A lysine set among glycines on a loop is the most distinctive residue of this site, offering a positive charge with exposed backbone on either side. Tyrosine-rich strands and an arginine near the N-terminus lie nearby. The target is a DUF5640 domain-containing protein from Lactobacillaceae, possibly a single domain of it, and the binder is an antibody Fv.

Target sequence: MRLKELAVGVAATAMLGAGFVSGAQQVSAAAWHKGSPKLFIGTWKSDGYPLYKFTANKITVYGKGGGTSKAMYKYLGHKKYTVKYKVQGYHYKETFTYVDSHKLKGHGFNLTR

Starting design: VH: EVQLVESGGGLVQPGGSLRLSCAASGYTFSKSVINWVRQAPGKGLEWVGWIDVGTGETTYAADFKRRFTFSLDTSKSTAYLQMNSLRAEDTAVYYCAKQTVYGNIIAPGFNVWGQGTLVTVSS VL: DIQMTQSPSSLSASVGDRVTITCSASQDININLNWYQQKPGKAPKVLIYFADNLASGVPSRFSGSGSGTDFTLTISSLQPEDFATYYCQQDYNDPDTFGQGTKVEIK

Predicted structure:
């Protein structure tokens, strides 16, 4: 997993965007919730590679050094979710934009189911 | 078309140094990991290590981390393998091979390989 | 380090034969097992990802199976162009490790 480096390089704060202004809809948007976003349930692929699998309580990450973890998520508004998990002793976060039932966007990549 | 091309191999004396190049084309270089793999004549494949092009992070197999160093020139879409204190047992064809990166995920398998470059360490 | 052991080290077979190559990991690697084909004088080429997913352009006579520690590559009907050395590779944890290879010769 590339993921060890993400914990150090949380410069990804620039990727959150300035779209938080509609906070009235998402008063609890800063709160962490146990499990996966309901909309994410299933297996998601890029270029034919399965990369993420979400169940109600867990995330599976399929890449090098991957594994299965209990998941937590935070809704950021504007269809954006941050998911956090722990694999092989390392903590990870990934922010996704839910586009529709067949498409998630990550930072610089697309997932399909 | 996605390609990797190694260069810089040749004959070197024991104790010498050599720098190999891995020139990448046809894809977004920063969204990859470059692995170095070697194959001694008549032998199997041996992983040397990898460099994450996007982060600059490196990992070396234990036998190489004191003598081999990976680096990048991203303006040239090129990865380098600097080999120092070379020994006869370092004689091999050296390959670079890539994996695609999707967010935090390094996709499985080395999906593009270069043709290899021969390093011969001999008096 | 995770050791990968292939069996057999070599075999001879006729065109049309079913060929089976096994790969054993020294610890559980889930499905993080890839297969490569290498022809003489050429770079390796990936055949299979994640134990059983065929890479693009690979003929359907190739298949993979297994999980955990025991994995199999099968060629259902051997063709003359399948003369090569086959390697398994785990990419579960660093360092990546390859099996020692299986040389397949056509009789």
């Amino acid at each position: 997993m590339r993921l060890k480096e993400l914990a150090v390089g949380v410069a990804a704060t620039a990727m959150l965007g300035a779209g938080f202004v509609s906070g009235a809809q998402q008063v609890s948007a800063a709160a962490w919730h146990k499990g996966s976003p309901k909309l994410f349930i299933g297996t998601w692929k890029s270029d034919g590679y399965p990369l993420y699998k979400f169940t109600a309580n867990k995330i599976t990450v399929y890449g090098k050094g991957g594994g299965t973890s209990k998941a937590m998520y935070k809704y950021l508004g504007h269809k954006k979710y941050t998911v956090k998990y722990k694999v092989q002793g390392y903590h990870y976060k990934e922010t996704f934009t839910y586009v529709d039932s067949h498409k998630l966007k990550g930072h610089g990549f697309n997932l399909t189911r | 078309e996605v390609q990797l091309v190694e260069s810089g191999g040749g004959l070197v004396q024991p104790g010498g140094s050599l720098r190999l190049s891995c020139a990448a084309s046809g894809y977004t270089f920063s969204k990859s990991v470059i692995n170095w793999v070697r194959q001694a004549p008549g032998k199997g494949l041996e992983w040397v290590g990898w460099i994450d092009v996007g982060t600059g992070e490196t990992t070396y197999a234990a036998d190489f981390k004191r003598r081999f160093t990976f680096s990048l020139d991203t303006s040239k879409s090129t990865a380098y393998l600097q080999m120092n204190s070379l020994r006869a047992e370092d004689t091999a064809v050296y390959y670079c091979a890539k994996q695609t990166v999707y967010g935090n995920i390094i996709a499985p398998g080395f999906n593009v390989w270069g043709q290899g470059t021969l390093v011969t360490v001999s008096s | 380090d995770i050791q990968m052991t292939q069996s057999p080290s070599s075999l001879s077979a006729s065109v049309g034969d079913r060929v089976t190559i096994t790969c054993s990991a020294s610890q559980d690697i889930n499905i993080n097992l890839n297969w490569y084909q290498q022809k003489p004088g050429k770079a390796p080429k990936v055949l299979i990802y994640f134990a059983d997913n065929l890479a693009s352009g690979v003929p359907s006579r190739f298949s993979g199976s297994g999980s955990g520690t025991d994995f199999t590559l099968t060629i259902s009907s051997l063709q003359p162009e399948d003369f090569a050395t086959y390697y398994c590779q785990q990419d579960y944890n660093d360092p990546d490790t390859f099996g020692q290879g299986t040389k397949v010769e056509i009789k």

All structures and binding outcomes here come from computer prediction, not experiment. Residues are numbered sequentially along each chain, not by an antibody scheme. Each trial mutates the template, the best design so far.

Trial 1 combines heavy-chain T55->A/P108->D with light-chain F50->L. T55 grazes target R2 and E5, P108 rests on target Y49, and F50 lies against target P50 and Y62. Predicted binding is essentially unchanged, and the template stays. D108 still meets target Y49, while L50 keeps target P50 but loses Y62. Small gains and losses may cancel.

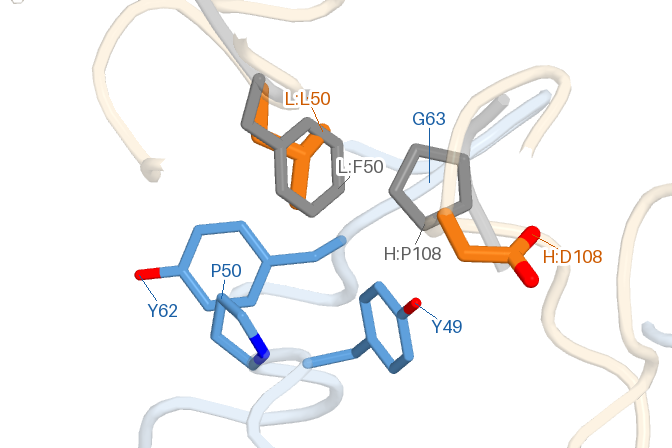
Light-chain F50->L and heavy-chain P108->D near target Y49, P50 and Y62, with old side chains gray, new ones orange and target residues blue. The close-ups each come from a single predicted structure, whose polar contacts are dashed; only those that persist from model to model count as bonds in the text.

Trial 2 is heavy-chain I105->M, at a CDR-H3 residue nestled against target L51, Y52 and V61. Predicted affinity falls. Methionine keeps these partners and also reaches target G63, so the longer, more flexible side chain probably suits this hydrophobic patch less well than a compact, branched one.

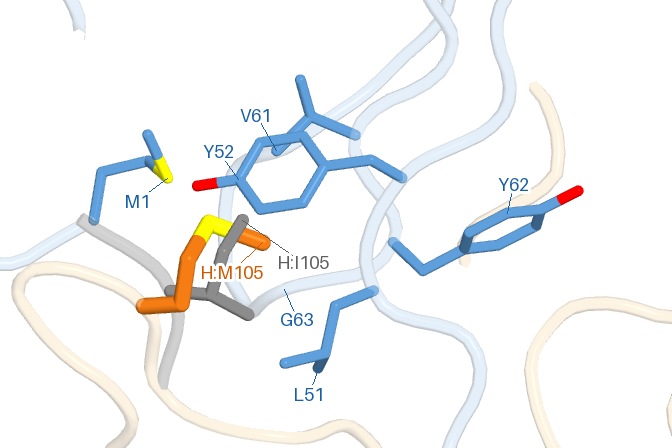
Heavy-chain I105->M beside target L51, Y52, V61 and G63.

Trial 3, light-chain D94->N, alters a CDR-L3 aspartate that forms a salt bridge with target K64. Predicted binding is improved, and this becomes the template. N94 only brushes the lysine, while heavy-chain S30 and T55 gain contact with target R2. Light-chain D96 already pairs with K64, so a second acid may cost more in desolvation and repulsion than it returns.

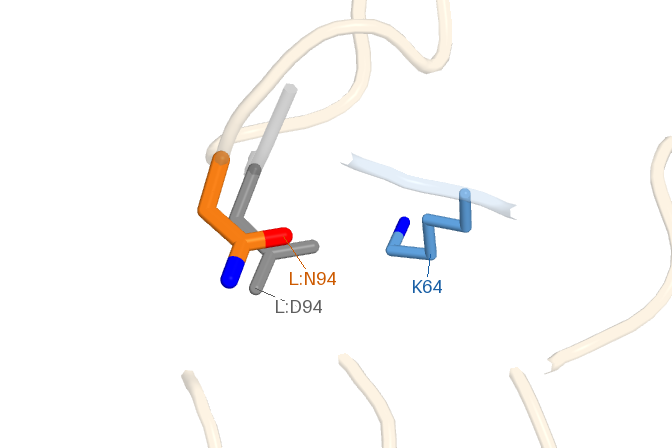
Light-chain D94->N beside target K64.

Trial 4 joins heavy-chain S32->A/I106->F to light-chain D91->N. S32 skims target R2, I106 touches target M1, R2 and K64, and both I106 and D91 make backbone hydrogen bonds to the lysine's loop. The design is a poorer predicted binder. N91 keeps its contacts and A32 has no steady ones, while F106 shifts to target R2 and K4, losing the backbone bond to K64. That loss is a plausible cause, though no mutation is tested alone.

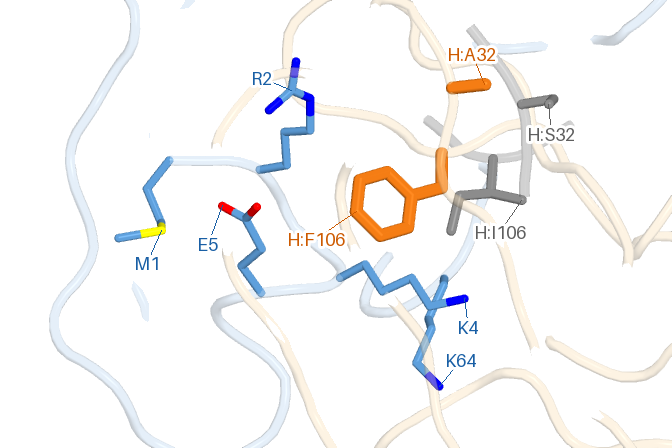
Heavy-chain I106->F/S32->A near target M1, R2, K4 and K64.

Trial 5 pairs heavy-chain N111->I with light-chain N30->D/Y49->A. N111 hydrogen-bonds to target Y49, and N30 lightly touches target G67 and T68. Light-chain Y49, a framework residue, lies on target Y49 and P50 and hydrogen-bonds to the G48 backbone. Predicted binding is reduced. D30 changes little, I111 packs without a hydrogen bond, and A49 has no lasting target contact. The missing polar bonds and aromatic ring may share the blame.

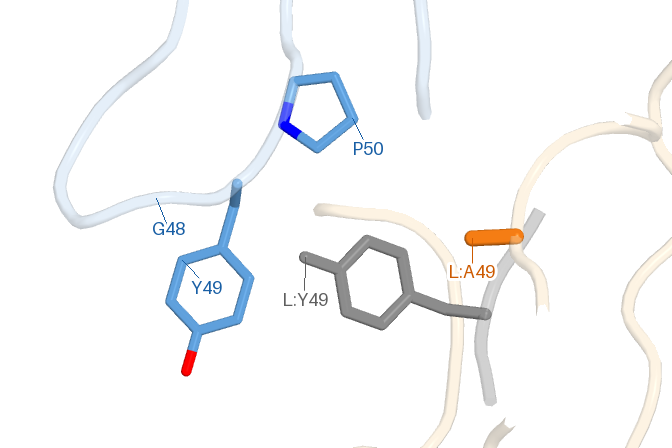
Light-chain Y49->A near target G48, Y49 and P50.

Trial 6 is heavy-chain Y102->R. This CDR-H3 tyrosine sits against target S46, D47, L51 and F109 and hydrogen-bonds to D47. Predicted affinity falls sharply. Arginine gains a salt bridge to D47 and a hydrogen bond to S46 but loses F109. A charge pair apparently cannot replace a ring on this partly hydrophobic surface.

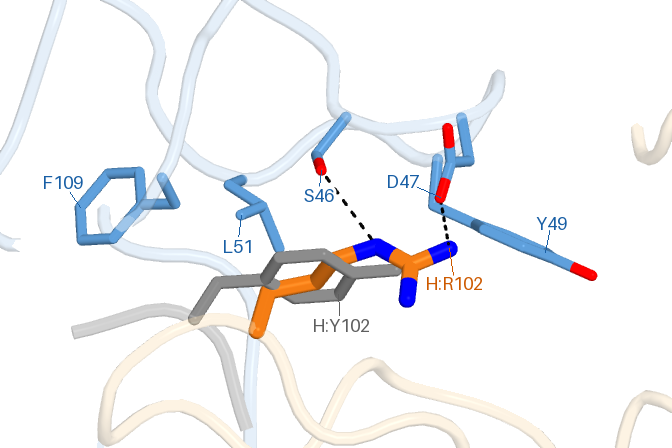
Heavy-chain Y102->R among target S46, D47, L51 and F109.

Trial 7 combines heavy-chain Q99->N/T100->I with light-chain N94->D. Q99 and N94 just reach target K64, and T100 has no steady partner. Predicted binding is reduced. N99 withdraws, I100 meets target Y49, and D94 restores its salt bridge while several contacts with target R2 disappear. This agrees with trial 3, although the heavy-chain mutations may contribute.

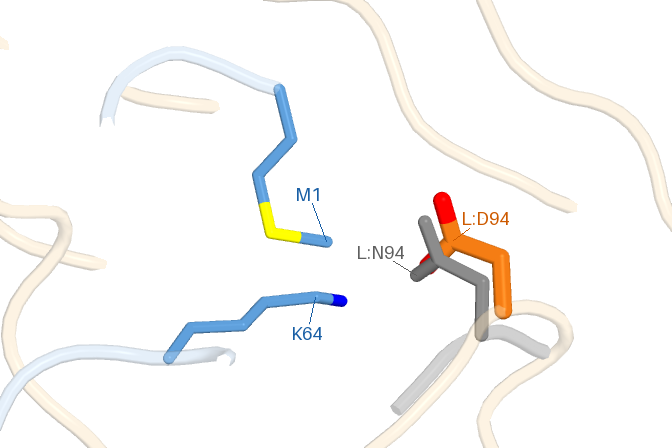
Light-chain N94->D beside target K64 and M1.

Trial 8, heavy-chain A107->S, changes a small CDR-H3 residue resting on target Y49. Predicted affinity rises, and the mutation enters the template. Serine keeps that contact, and heavy-chain N104 gains a hydrogen bond to target Y85, though some contacts with target M1 and R2 fade. The benefit may come indirectly, through the loop's shape.

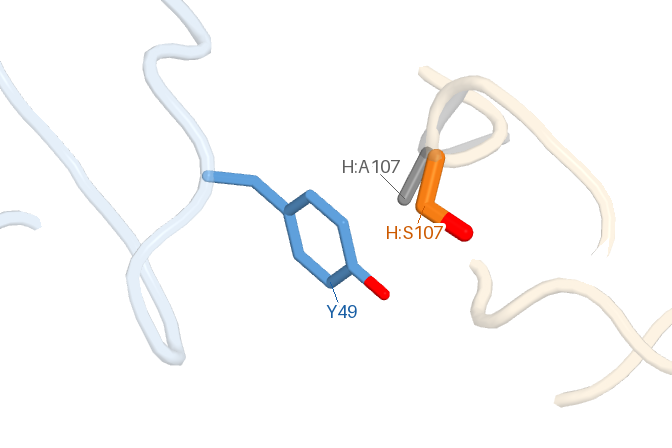
Heavy-chain A107->S beside target Y49, with the old binder laid onto the new pose.

Trial 9 tests heavy-chain I105->V at the patch formed by target L51, Y52 and V61. Predicted binding is about the same, so isoleucine stays. Valine retains only Y52, which suggests that this position tolerates a smaller branched residue more readily than a longer one.

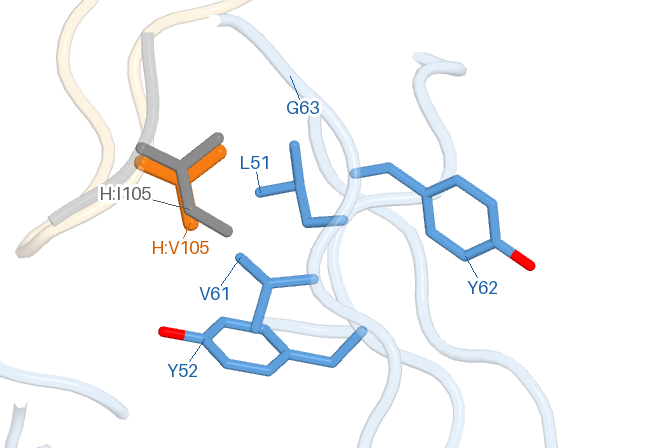
Heavy-chain I105->V near target L51, Y52 and V61.

Trial 10 is heavy-chain T100->N, where the threonine has no regular target contact. Predicted affinity hardly moves, and the template stands. Asparagine merely grazes target D47 and Y49, probably too lightly to matter.

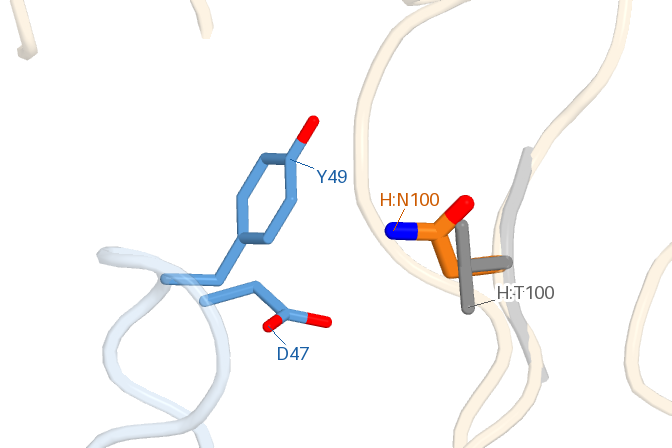
Heavy-chain T100->N near target D47 and Y49.

Trial 11 brings together heavy-chain I106->W and light-chain N32->L/Y92->L. I106 holds target K64 by packing and a backbone bond, N32 hydrogen-bonds to the target G63 backbone, and Y92 engages target Q88. The result is a much poorer predicted binder. W106 keeps its K64 contacts, L32 trades its hydrogen bond for packing on target G65 and G66, and L92 moves its backbone bond from Q88 to G65. Heavy-chain N104 also loses target Y85. Greasy bulk may suit this glycine-rich loop badly, but the effects cannot be separated.

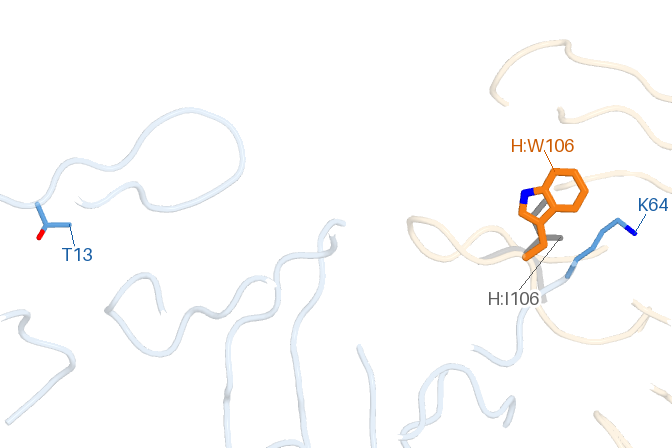
Heavy-chain I106->W with target K64 and T13.

Trial 12 makes light-chain Y49->L alone, replacing the tyrosine that touches target G48, Y49 and P50. Predicted binding is reduced. Leucine still meets target Y49 but loses P50 and the hydrogen bond to G48, and heavy-chain S107 and P108 come off target Y49 too. In keeping with trial 5, the framework tyrosine seems to organize this corner of the interface.

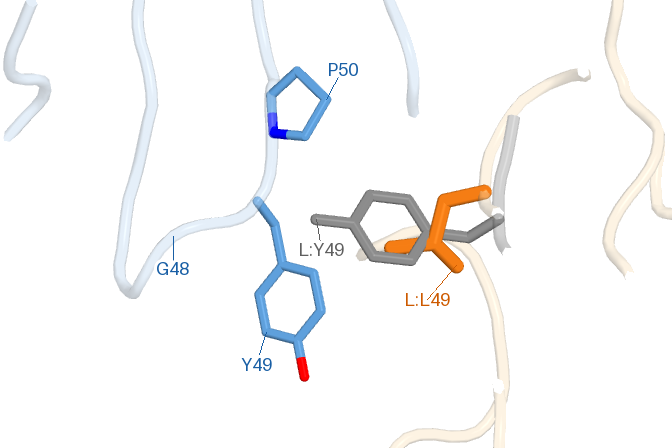
Light-chain Y49->L beside target G48, Y49 and P50.

Trial 13, heavy-chain I105->Y, again changes the residue facing target L51, Y52 and V61. Predicted affinity drops steeply. The complex is too uncertain for contacts to be read. Together with the methionine and valine results, this suggests a space with little room beyond isoleucine.

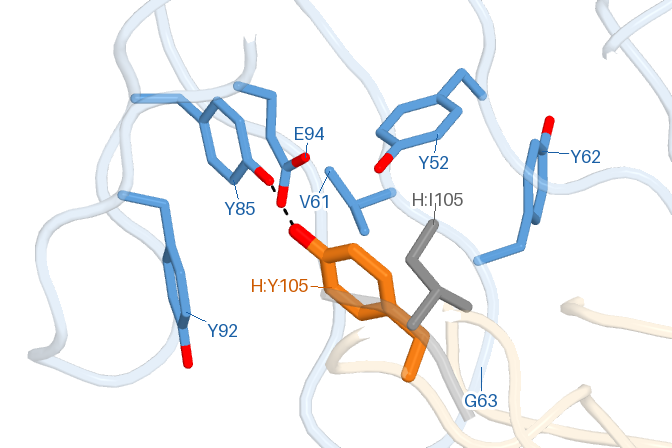
Heavy-chain I105->Y near target Y52, V61, Y62 and Y85.

Trial 14 combines heavy-chain S30->T/Q99->N with light-chain F50->Q. Neither heavy-chain residue steadily touches the target, while F50 lies against target P50, Y62 and G63. The design is a better predicted binder, and all three mutations join the template. T30 and N99 remain out of contact, Q50 only skims its old partners, and heavy-chain I106 regains target M1. These contacts do not clearly explain the gain, and no single mutation can be credited.

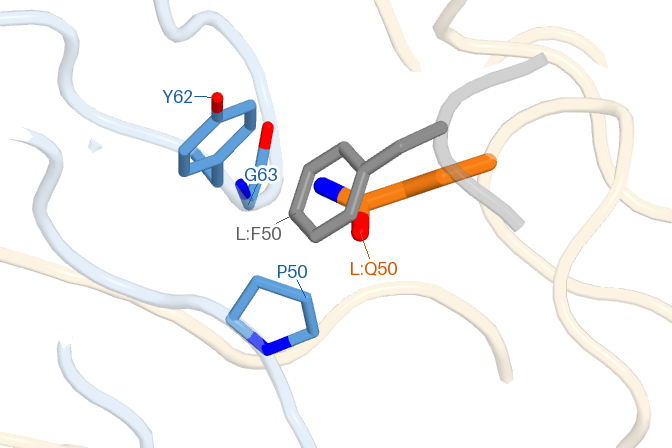
Light-chain F50->Q near target P50, Y62 and G63.

Trial 15 is heavy-chain Y102->F/G103->K/N111->E. Y102 hydrogen-bonds to target D47 and packs among S46, Y49, L51 and F109. G103 is in slight contact with target R2, E94 and F109, as N111 is with target Y49. Predicted binding is greatly reduced, and no reliable pose emerges. The lost hydroxyl, a long side chain in place of glycine, or the added charges could each be responsible.

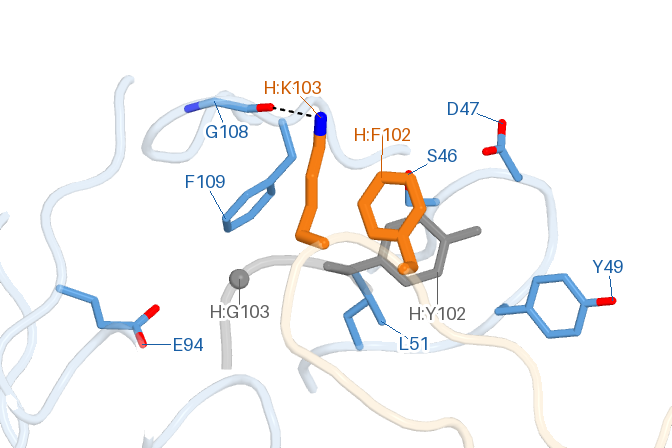
Heavy-chain Y102->F/G103->K near target D47, L51, E94 and F109.

Trial 16, heavy-chain N111->Q, lengthens a residue that just reaches target Y49. Predicted affinity falls. Glutamine packs on that tyrosine and hydrogen-bonds to it, but heavy-chain K31 loses its packing on target G108. The closer local contact may come at the expense of fit elsewhere.

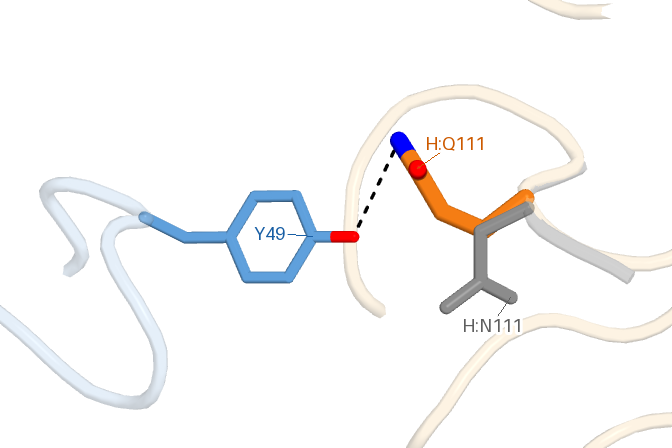
Heavy-chain N111->Q beside target Y49.

Trial 17 is light-chain D96->Q, at the aspartate that forms a salt bridge with target K64. Predicted binding is strongly reduced. Glutamine only packs against the lysine, the pose shifts, and heavy-chain contacts with target M1, R2 and G108 are lost. Unlike D94, this acid appears to anchor the complex.

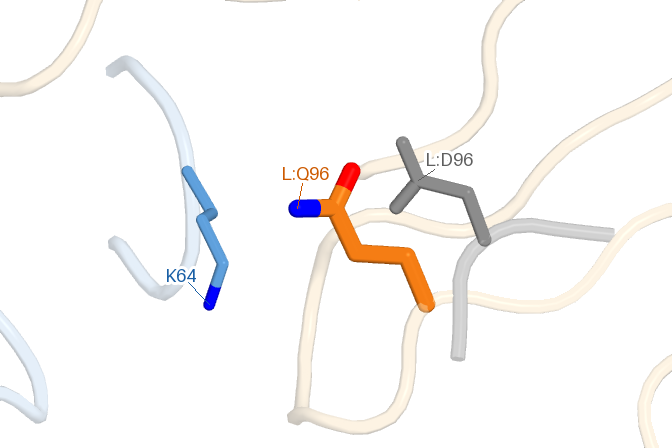
Light-chain D96->Q beside target K64.

The best design is the template from trial 14, carrying heavy-chain S30->T/Q99->N/A107->S and light-chain F50->Q/D94->N. It is a far better predicted binder than the start, with a confidently modelled interface.

Final design: VH: EVQLVESGGGLVQPGGSLRLSCAASGYTFTKSVINWVRQAPGKGLEWVGWIDVGTGETTYAADFKRRFTFSLDTSKSTAYLQMNSLRAEDTAVYYCAKNTVYGNIISPGFNVWGQGTLVTVSS VL: DIQMTQSPSSLSASVGDRVTITCSASQDININLNWYQQKPGKAPKVLIYQADNLASGVPSRFSGSGSGTDFTLTISSLQPEDFATYYCQQDYNNPDTFGQGTKVEIK

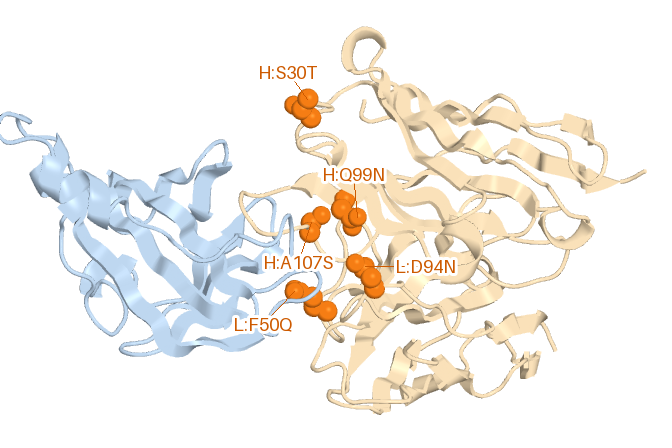
The final complex, with the target pale blue, the binder pale orange and side chains that differ from the start shown as orange spheres.

The predictions favor a well-placed acid for target K64 at light-chain 96, with neutral asparagine at light-chain 94. They favor tyrosine at heavy-chain 102, against target D47, L51 and F109, and at light-chain 49, against target G48 and Y49. Heavy-chain 105 needs a compact, branched hydrophobic residue, either isoleucine or valine, and serine is preferred to alanine at heavy-chain 107. The best design also keeps the salt bridge from heavy-chain D52 to target R2, the hydrogen bonds from heavy-chain N104 to target Y85 and E94, and backbone bonds from heavy-chain I106 and light-chain D91 to the K64 loop.

The predictions argue against neutralizing light-chain D96, replacing either tyrosine with a non-aromatic residue, or lengthening heavy-chain 105 or 111. Aromatics at heavy-chain 106 are also suspect, though tested only in combination. Throughout, an added salt bridge or hydrogen bond is no guarantee of better predicted binding.